Q: What are the two sequences?

A: The target, 2-iminobutanoate/2-iminopropanoate deaminase from Acetobacteraceae, is: MPREVVKSAECAPTPNFFSQAVKVNGMVFVSGQLSRDAAGTVIGKGDMAAQTRQVIANLQSVLRAAGGDLRHIVKLTAFMTDMSRAPEAWAVREEFFAGHPPASTGVQVQRLTHPDFMIEMEAIAVIDE

The starting nanobody, numbered sequentially rather than by an antibody scheme, is: QVQLVETGGGLVQAGGSLRLSCVASGGTDRINIVGWFRQAPGKERDFVAGILRRKPYTYYQDSVKGRFTISRDNAKNTVYLQMNSLKPEDTAVYYCKADLPSGGKVVPDNIVWGRGTLVTVSS

Predicted structure:
């Protein structure tokens, strides 16, 4: 099956050992997004709601580069360092996804790739159009 | 535009209590989440407690659980932080933050901070 590497200039660049997303057969597999802007600056230190907004914005940018949008997400997985803060993340997620709720997983993990990150989200989208 | 004003800070002895108030004005029906954050001298700003405006969820930093209670009065557009059993390590400037829906976009204006109120806990 042909694979298409997806890149968005609106997200921080990735190292050369993974892609921002890969599109295969109308499915888009989006790498875990963290609370960084396009310049690589950490957004919202200590602020779960701000980080969740930045993470979702990054997901949207990658999906738009693939020809889709947030409404095409069928599976969303969230990794959080402090599950007691999940109500903040859920409130922000509801804003973006209540009209098209994806299948969902949320888990607590001990660490993300930098201690300032509180949430990481990966997504699977289906784009048939 | 939403504005936040904190009141209730001051000097208190260890073991004492204070109640902080965060009064919101301007387009306040847009507010989704209200939180309290604090910044101790020489430290980064840290989360303390938060409350959803329209759902019965509250959440707390582990170090304040059982001592601090966040609550709201939506008719007065006010969020409270009741701080009991205060310790010297609770000394900080306390900030109120409102999170507003962005309509699916990250925009700079969807977060509003108050100017802060100083809490000093002496031993």
């Amino acid at each position: 099956m042909p694979r298409e590497v997806v890149k968005s200039a609106e997200c921080a660049p990735t190292p050369n050992f993974f892609s921002q997303a890969v599109k295969v057969n109308g499915m888009v597999f989006v790498s875990g997004q963290l609370s960084r802007d396009a310049a690589g600056t950490v957004i919202g230190k200590g602020d779960m709601a701000a980080q969740t907004r930045q993470v979702i914005a990054n997901l949207q940018s990658v999906l738009r580069a693939a020809g889709g949008d947030l409404r095409h997400i069928v599976k969303l997985t969230a990794f959080m360092t402090d599950m007691s803060r999940a109500p903040e993340a859920w409130a922000v997620r509801e804003e973006f996804f209540a009209g098209h709720p994806p299948a969902s997983t949320g888990v607590q993990v001990q660490r993300l790739t930098h201690p300032d990150f509180m949430i990481e989200m990966e997504a699977i989208a289906v784009i048939d159009e | 535009q939403v504005q936040l004003v904190e009141t209730g800070g001051g000097l208190v002895q260890a073991g004492g209590s204070l109640r902080l108030s965060c009064v919101a004005s301007g387009g306040t029906d847009r507010i989704n989440i209200v939180g309290w954050f604090r910044q101790a001298p020489g430290k980064e700003r840290d989360f303390v407690a938060g409350i959803l405006r329209r759902k019965p969820y509250t959440y707390y930093q582990d170090s304040v659980k059982g001592r601090f209670t966040i609550s709201r009065d939506n008719a007065k557009n006010t969020v409270y932080l009741q701080m009991n059993s205060l310790k010297p390590e609770d000394t900080a400037v306390y900030y109120c933050k409102a999170d507003l829906p962005s309509g699916g976009k990250v925009v700079p204006d969807n977060i509003v901070w108050g100017r802060g109120t100083l809490v000093t806990v002496s031993s």

Q: Where does the nanobody sit?

A: It lies across a mostly helical surface, with CDR1 and CDR2 against target P87, E88, A91 and E94, and CDR3 reaching target D47, R53, A57 and E95. All structures and binding outcomes here are predictions from modeling, not measurements. Each trial edits the nanobody and is compared with the parent sequence, the best design so far.

Q: The first trial is D99I/P101V, in CDR3. D99 forms a salt bridge with target R53, and P101 rests against target E95. What happens?

A: The pair is predicted to diminish binding and is dropped. The variant cannot be placed reliably on the target. Isoleucine cannot pair with arginine's charge, a plausible cost, though replacing the proline may also matter.

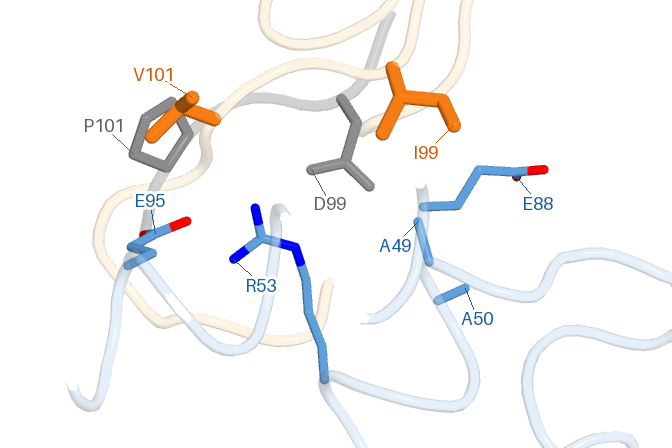
D99I/P101V near target R53 and E95, with old side chains gray, new ones orange and target residues blue. Each close-up shows one of several predicted models, with close polar atoms joined by dashes; only those that persist from model to model count as bonds in the text.

Q: What about Y57T in CDR2, where the tyrosine lies against target P87?

A: This edit is predicted to boost binding and enters the parent sequence. T57 still touches P87, while the binder's Y59 gains contact with target R85 and a hydrogen bond to target E88. The smaller side chain may give its neighbor room to settle.

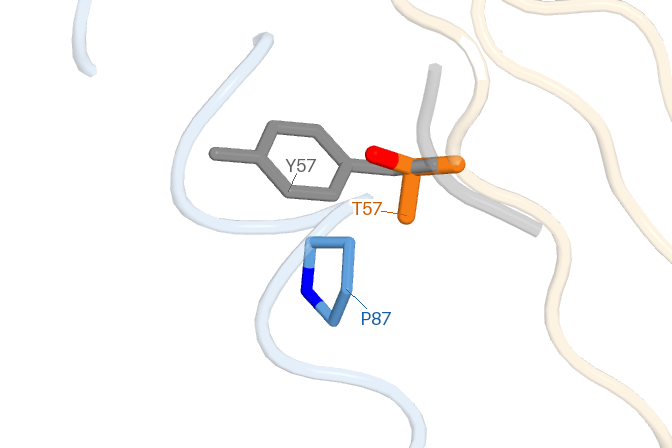
Y57T beside target P87.

Q: In CDR3, K105 grazes target F96 and P108 has no lasting contact. How does K105R/P108W fare?

A: Together they are predicted to diminish binding, so neither is kept. Neither new residue holds on to the target. The contacts explain little, although losing proline could loosen the loop.

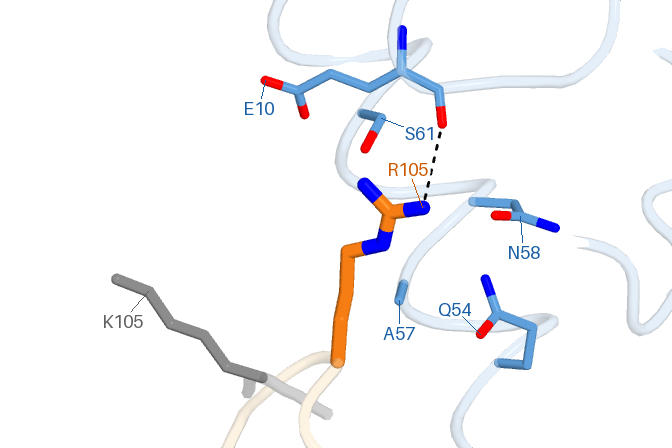
K105R with target E10, Q54, A57, N58 and S61.

Q: And N110V, at a CDR3 position that only brushes target R53?

A: Valine is predicted to diminish binding and is set aside. It makes no stable contact, the binder's G103 loses its backbone hydrogen bond to target E95, and the binder's D99 comes close to that same glutamate. The loop may shift, bringing like charges together.

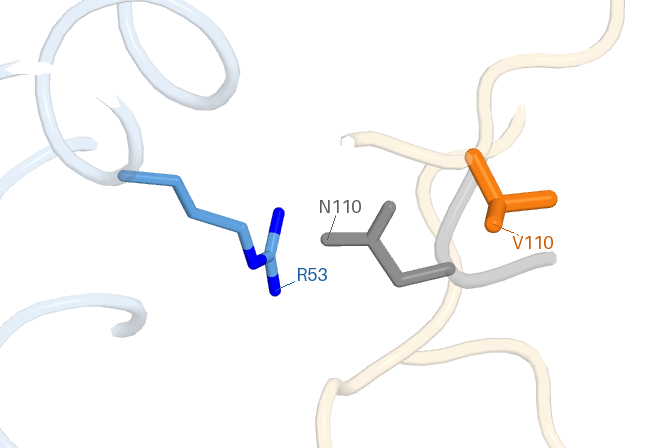
N110V near target R53.

Q: K97H/L100D changes two CDR3 residues. K97 packs and forms a salt bridge with target D47, while L100's backbone hydrogen-bonds to target R53. What follows?

A: The combination is predicted to diminish binding sharply and is discarded. No dependable bound arrangement emerges. Histidine, shorter and mostly uncharged, probably substitutes poorly for lysine, but the added aspartate could share the blame.

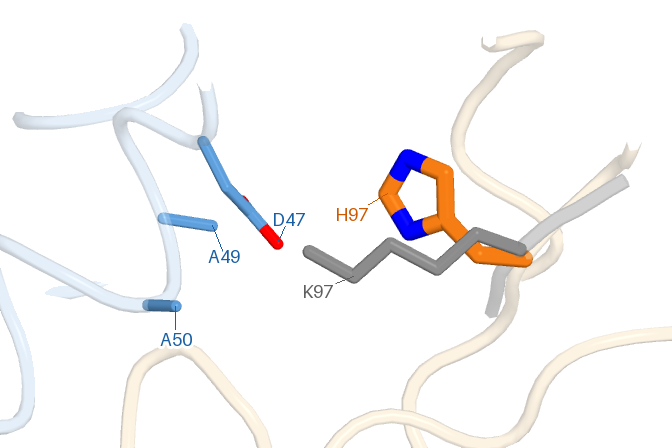
K97H overlaid on the parent's pose, with target D47, A49 and A50.

Q: What does P101R/V107K do in CDR3? P101 touches target E95, and V107 has no persistent contact.

A: It is predicted to boost binding greatly, and both edits join the parent sequence. R101 lies against E95, while K107 stays free. The binder gains hydrogen bonds from N32 to target A91's backbone and from G104's backbone to E95, plus contact between D99 and target A49, though Y59 loses its bond to target E88. Positive charge or a freer backbone may suit this acidic patch, but neither edit can be credited alone.

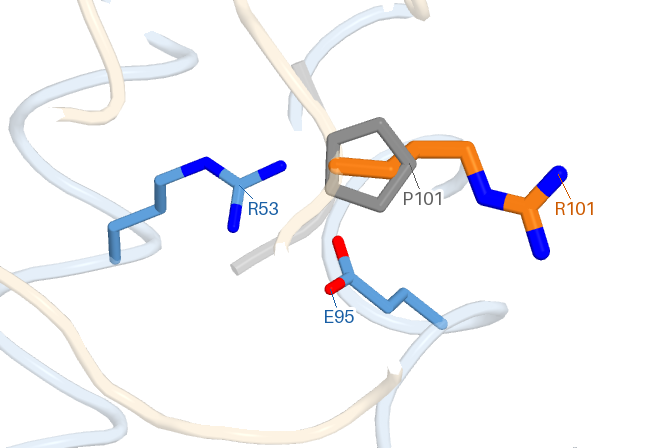
P101R with target R53 and E95.

Q: S102 in CDR3 hydrogen-bonds to target E95 through both backbone and side chain. What comes of S102G?

A: Predicted binding is about the same, and serine stays. G102 keeps the backbone bond, although the binder's G103 and G104 lose theirs to E95. The hydroxyl seems dispensable, and the contacts do not explain why these losses cost so little.

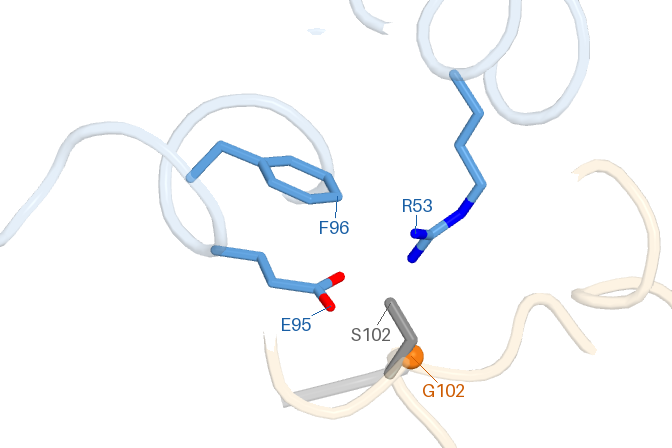
S102G with target R53, E95 and F96.

Q: How about I111L, where the CDR3 isoleucine sits against target A50?

A: Little change in binding is predicted, so the parent sequence stands. L111 only skims target D47 and A50, and the binder's N110 leaves target R53. Meanwhile V106 gains target I56 and Q60, and P108 gains target Q54, perhaps balancing the losses.

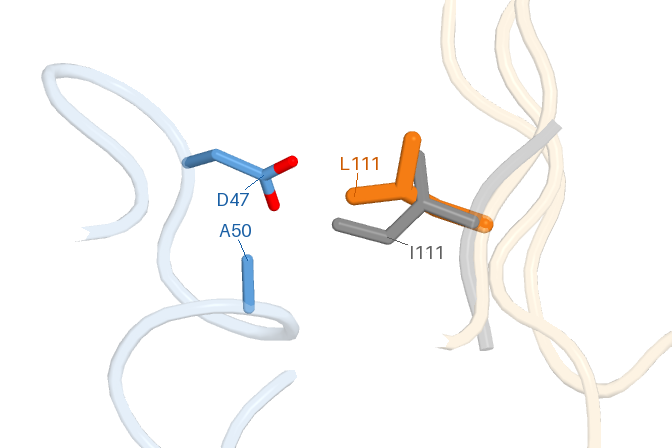
I111L beside target D47 and A50.

Q: In CDR2, L52 contacts target A91, and in CDR3, G104's backbone bonds to target E95. What is the result of L52G/G104M?

A: These edits are predicted to diminish binding severely and are not kept. G52 loses touch with the target, M104 merely grazes target Q60, and the binder's T57 leaves target P87. Either lost hydrophobic packing or a side chain disturbing the glycine-rich turn could be responsible.

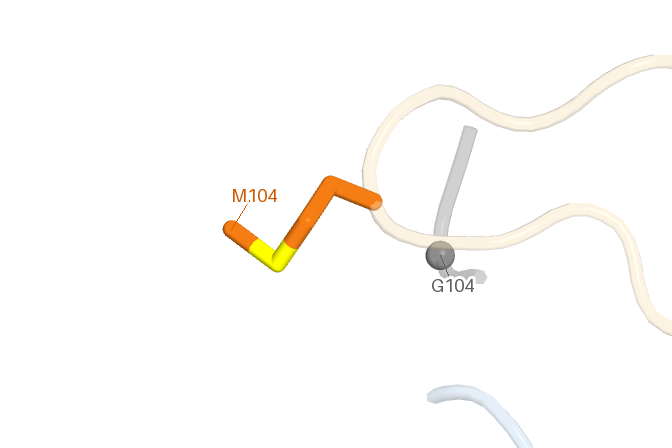
G104M, with the parent overlaid on the new pose and no target residue close enough to draw.

Q: What about G104D alone, at that same E95-bonding glycine?

A: It is predicted to diminish binding greatly, so glycine remains. The backbones of D104 and V106 bond to target Q60, V106 touches target I56, and K105 pairs with target E10. However, the binder's G103, N110 and I111 lose target E95, R53 and A50, respectively. Given the methionine variant too, this turn probably needs glycine's flexibility, and negative charge near E95 may add a penalty.

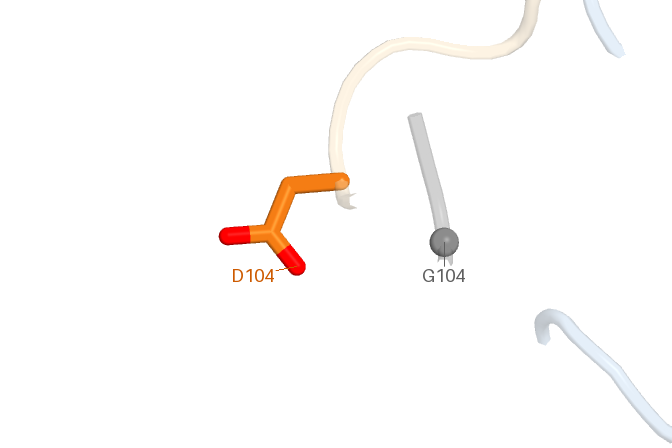
G104D, with the parent overlaid on the new pose and no target residue within drawing range.

Q: Y59 in CDR2 lies across target R85, P87 and E88, and I111 in CDR3 meets target A50. How does Y59W/I111N turn out?

A: This pair is predicted to boost binding and is carried forward. W59 keeps those partners and hydrogen-bonds to E88, while N111 makes only slight contact with A50. The binder's V106 gains target I56 and Q60, and P108 gains target Q54, though L52 eases off target A91. Tryptophan's broad ring and NH group plausibly suit this patch. The CDR3 gains echo I111L, but neither edit's share is isolated.

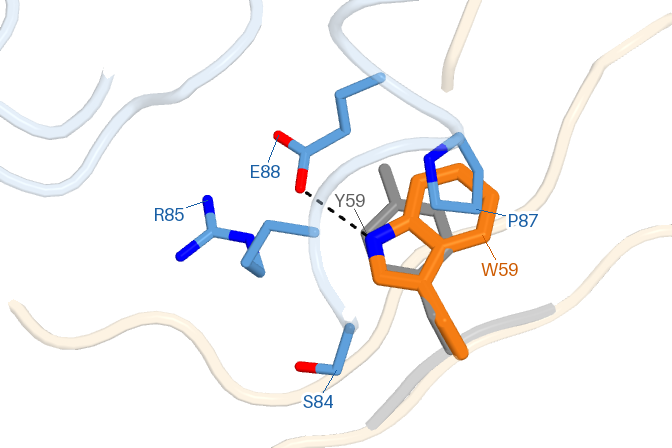
Y59W with target S84, R85, P87 and E88.

Q: What does K105R do by itself, with the lysine still just brushing target F96?

A: Binding is predicted to be essentially unchanged, and lysine is retained. R105 forms a salt bridge with target E10, and V106's backbone bonds to target Q60. The binder's W59 loses target R85 and G104 loses target E95, which may cancel the gains.

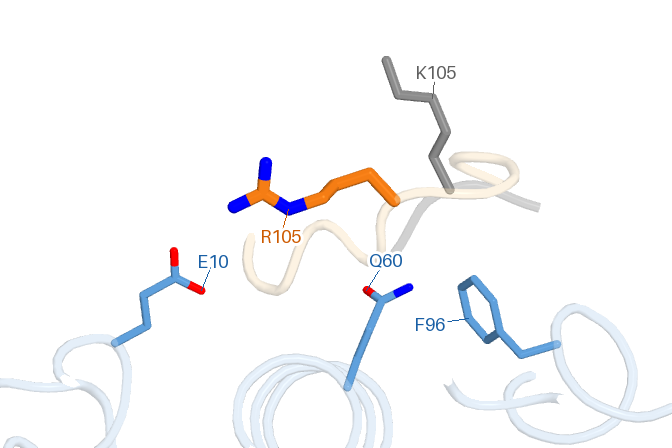
K105R with target E10, Q60 and F96.

Q: N32 in CDR1 bonds to target A91's backbone, and L52 in CDR2 lightly touches target P87 and A91. What about N32G/L52Y?

A: The change is predicted to diminish binding and is dropped. Y52 packs against both residues and bonds to P87's backbone, but G32 has no lasting contact. The binder's I33 also loses A91, and G104 loses target E95. Tyrosine's gains may not cover the missing asparagine, or its bulk may displace neighbors.

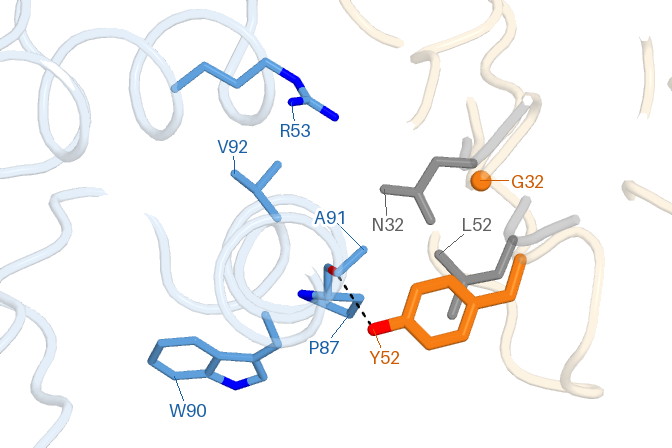
N32G/L52Y with target R53, P87, W90, A91 and V92.

Q: I33 in CDR1 nestles against target E88 and A91. What happens with I33K?

A: Lysine is predicted to diminish binding drastically, so isoleucine stays. The variant has no convincing placement on the target. Despite the nearby glutamate, this spot probably needs compact hydrophobic packing, and burying a charge is costly.

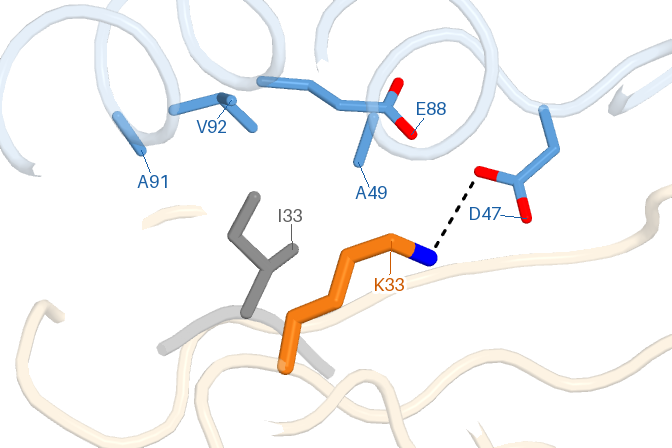
I33K among target D47, A49, E88, A91 and V92.

Q: L100W/S102R alters CDR3, where L100's backbone bonds to target R53 and S102 bonds to target E95. What is the outcome?

A: A large drop in binding is predicted, and neither edit is kept. W100 only skims R53 and E95, while R102 retains just the backbone bond. The binder's K105 and V106 gain target E10 and Q60, but N32, I33 and T57 lose target A91, E88 and P87, respectively. The added bulk may push the other loops away.

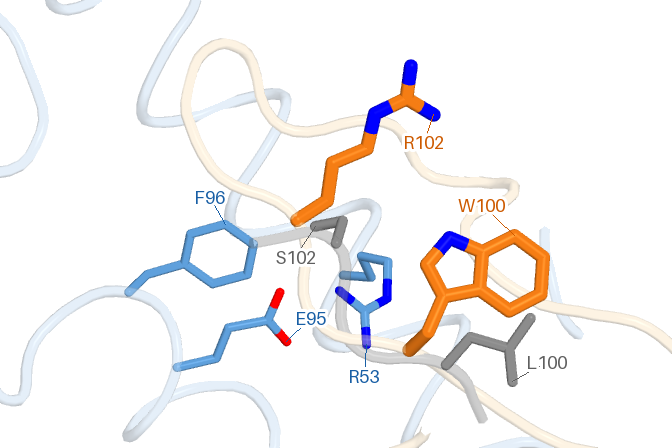
L100W/S102R with target R53, E95 and F96.

Q: How does S102G fare in the current parent sequence, where serine still bonds to target E95?

A: Again, predicted binding hardly moves, and the parent sequence is unchanged. G102 keeps the backbone bond, while the binder's T57, W59 and V106 lose target P87, R85 and Q60, respectively. The backbone here seems to matter more than the hydroxyl.

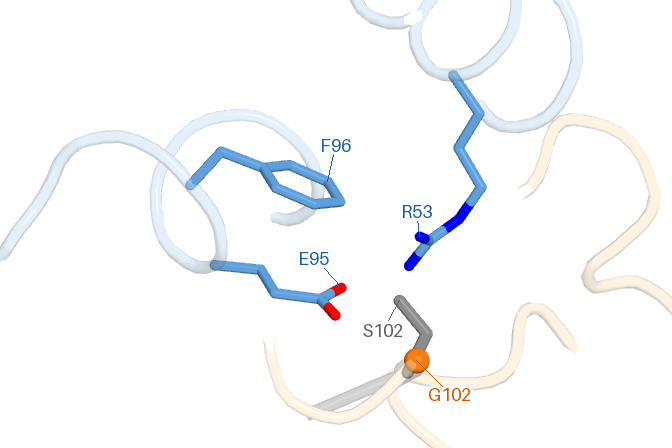
S102G beside target R53, E95 and F96.

Q: What of N32S/L100D, given N32's bond to target A91 and L100's backbone bond to target R53?

A: Together they are predicted to diminish binding markedly and are discarded. S32 only brushes target R53 and E95, and D100 keeps the backbone bond without forming a salt bridge. The binder's V106 gains R53, but I33 loses target E88, W59 loses target R85, and S102 loses its side-chain bond to E95. Serine may be too short, or aspartate unwelcome near E95.

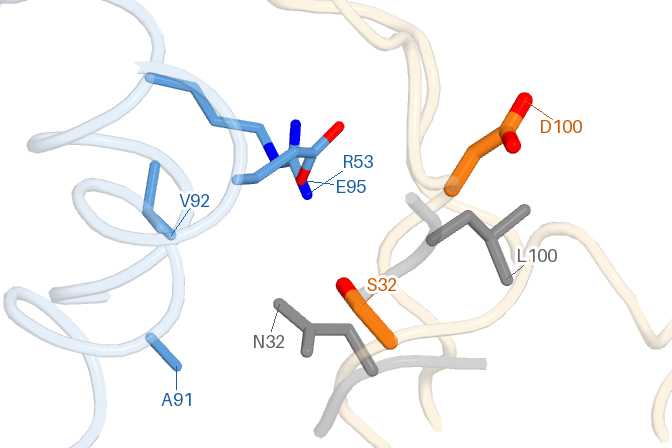
N32S/L100D with target R53, A91, V92 and E95.

Q: And N32W/D99V? N32 bonds to target A91, while D99 touches target A49 and pairs with target R53.

A: This combination is predicted to diminish binding heavily and is not adopted. W32 grazes target A91 and E94, and V99 keeps A49 without the salt bridge. The binder's W59 loses target R85, and R101 and G104 lose target E95. As with D99I, removing the charge is a likely cost, though both trials include another edit.

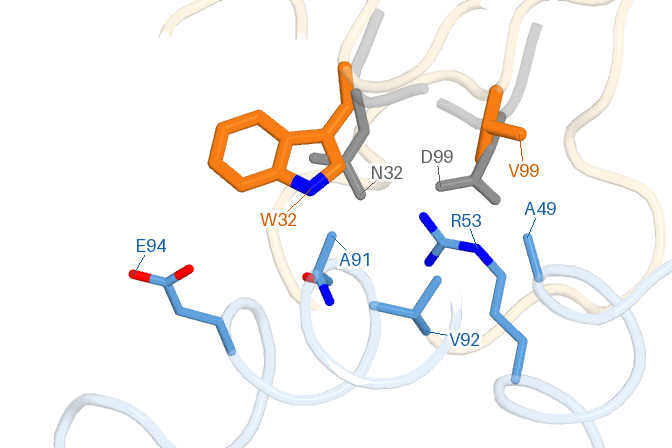
N32W/D99V with target A49, R53, A91, V92 and E94.

Q: Which design is best overall?

A: Y57T/Y59W/P101R/V107K/I111N has a confidently modeled interface and is predicted to boost binding greatly over the start. Its sequence is: QVQLVETGGGLVQAGGSLRLSCVASGGTDRINIVGWFRQAPGKERDFVAGILRRKPTTWYQDSVKGRFTISRDNAKNTVYLQMNSLKPEDTAVYYCKADLRSGGKVKPDNNVWGRGTLVTVSS

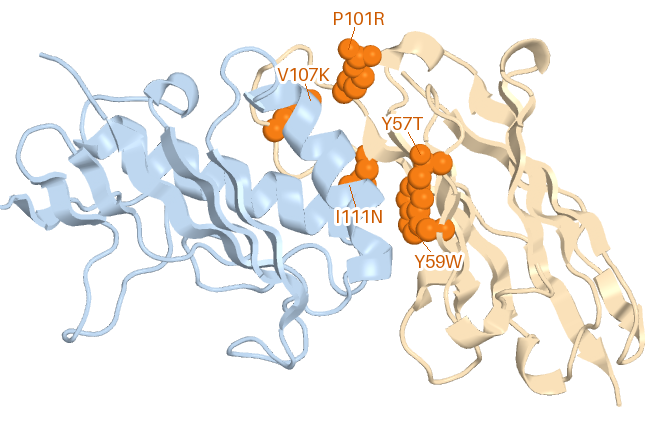
The final complex, with the target pale blue, the binder pale orange and side chains that differ from the start as orange spheres.

Q: What does this target want from a binder?

A: The predictions favor complementary charges: binder K97 against target D47, D99 against target R53, and K55 against target E94, although K55 is never varied. Around target E95, they favor R101, introduced along with K107, and backbone hydrogen bonds from a small-residue turn at binder positions 102 to 104, especially with glycine at 104.

They also favor hydrophobic I33 and hydrogen-bonding N32 at target A91, small T57 beside aromatic W59 over target P87, and V106 and P108 along the helix bearing target A57. Binder positions 105 and 111 tolerate conservative swaps.

The predictions argue against lysine at binder position 33, aspartate at 104 and valine at 110. Replacing N32, K97, D99 or L100 also looks unfavorable, though that evidence comes only from paired edits.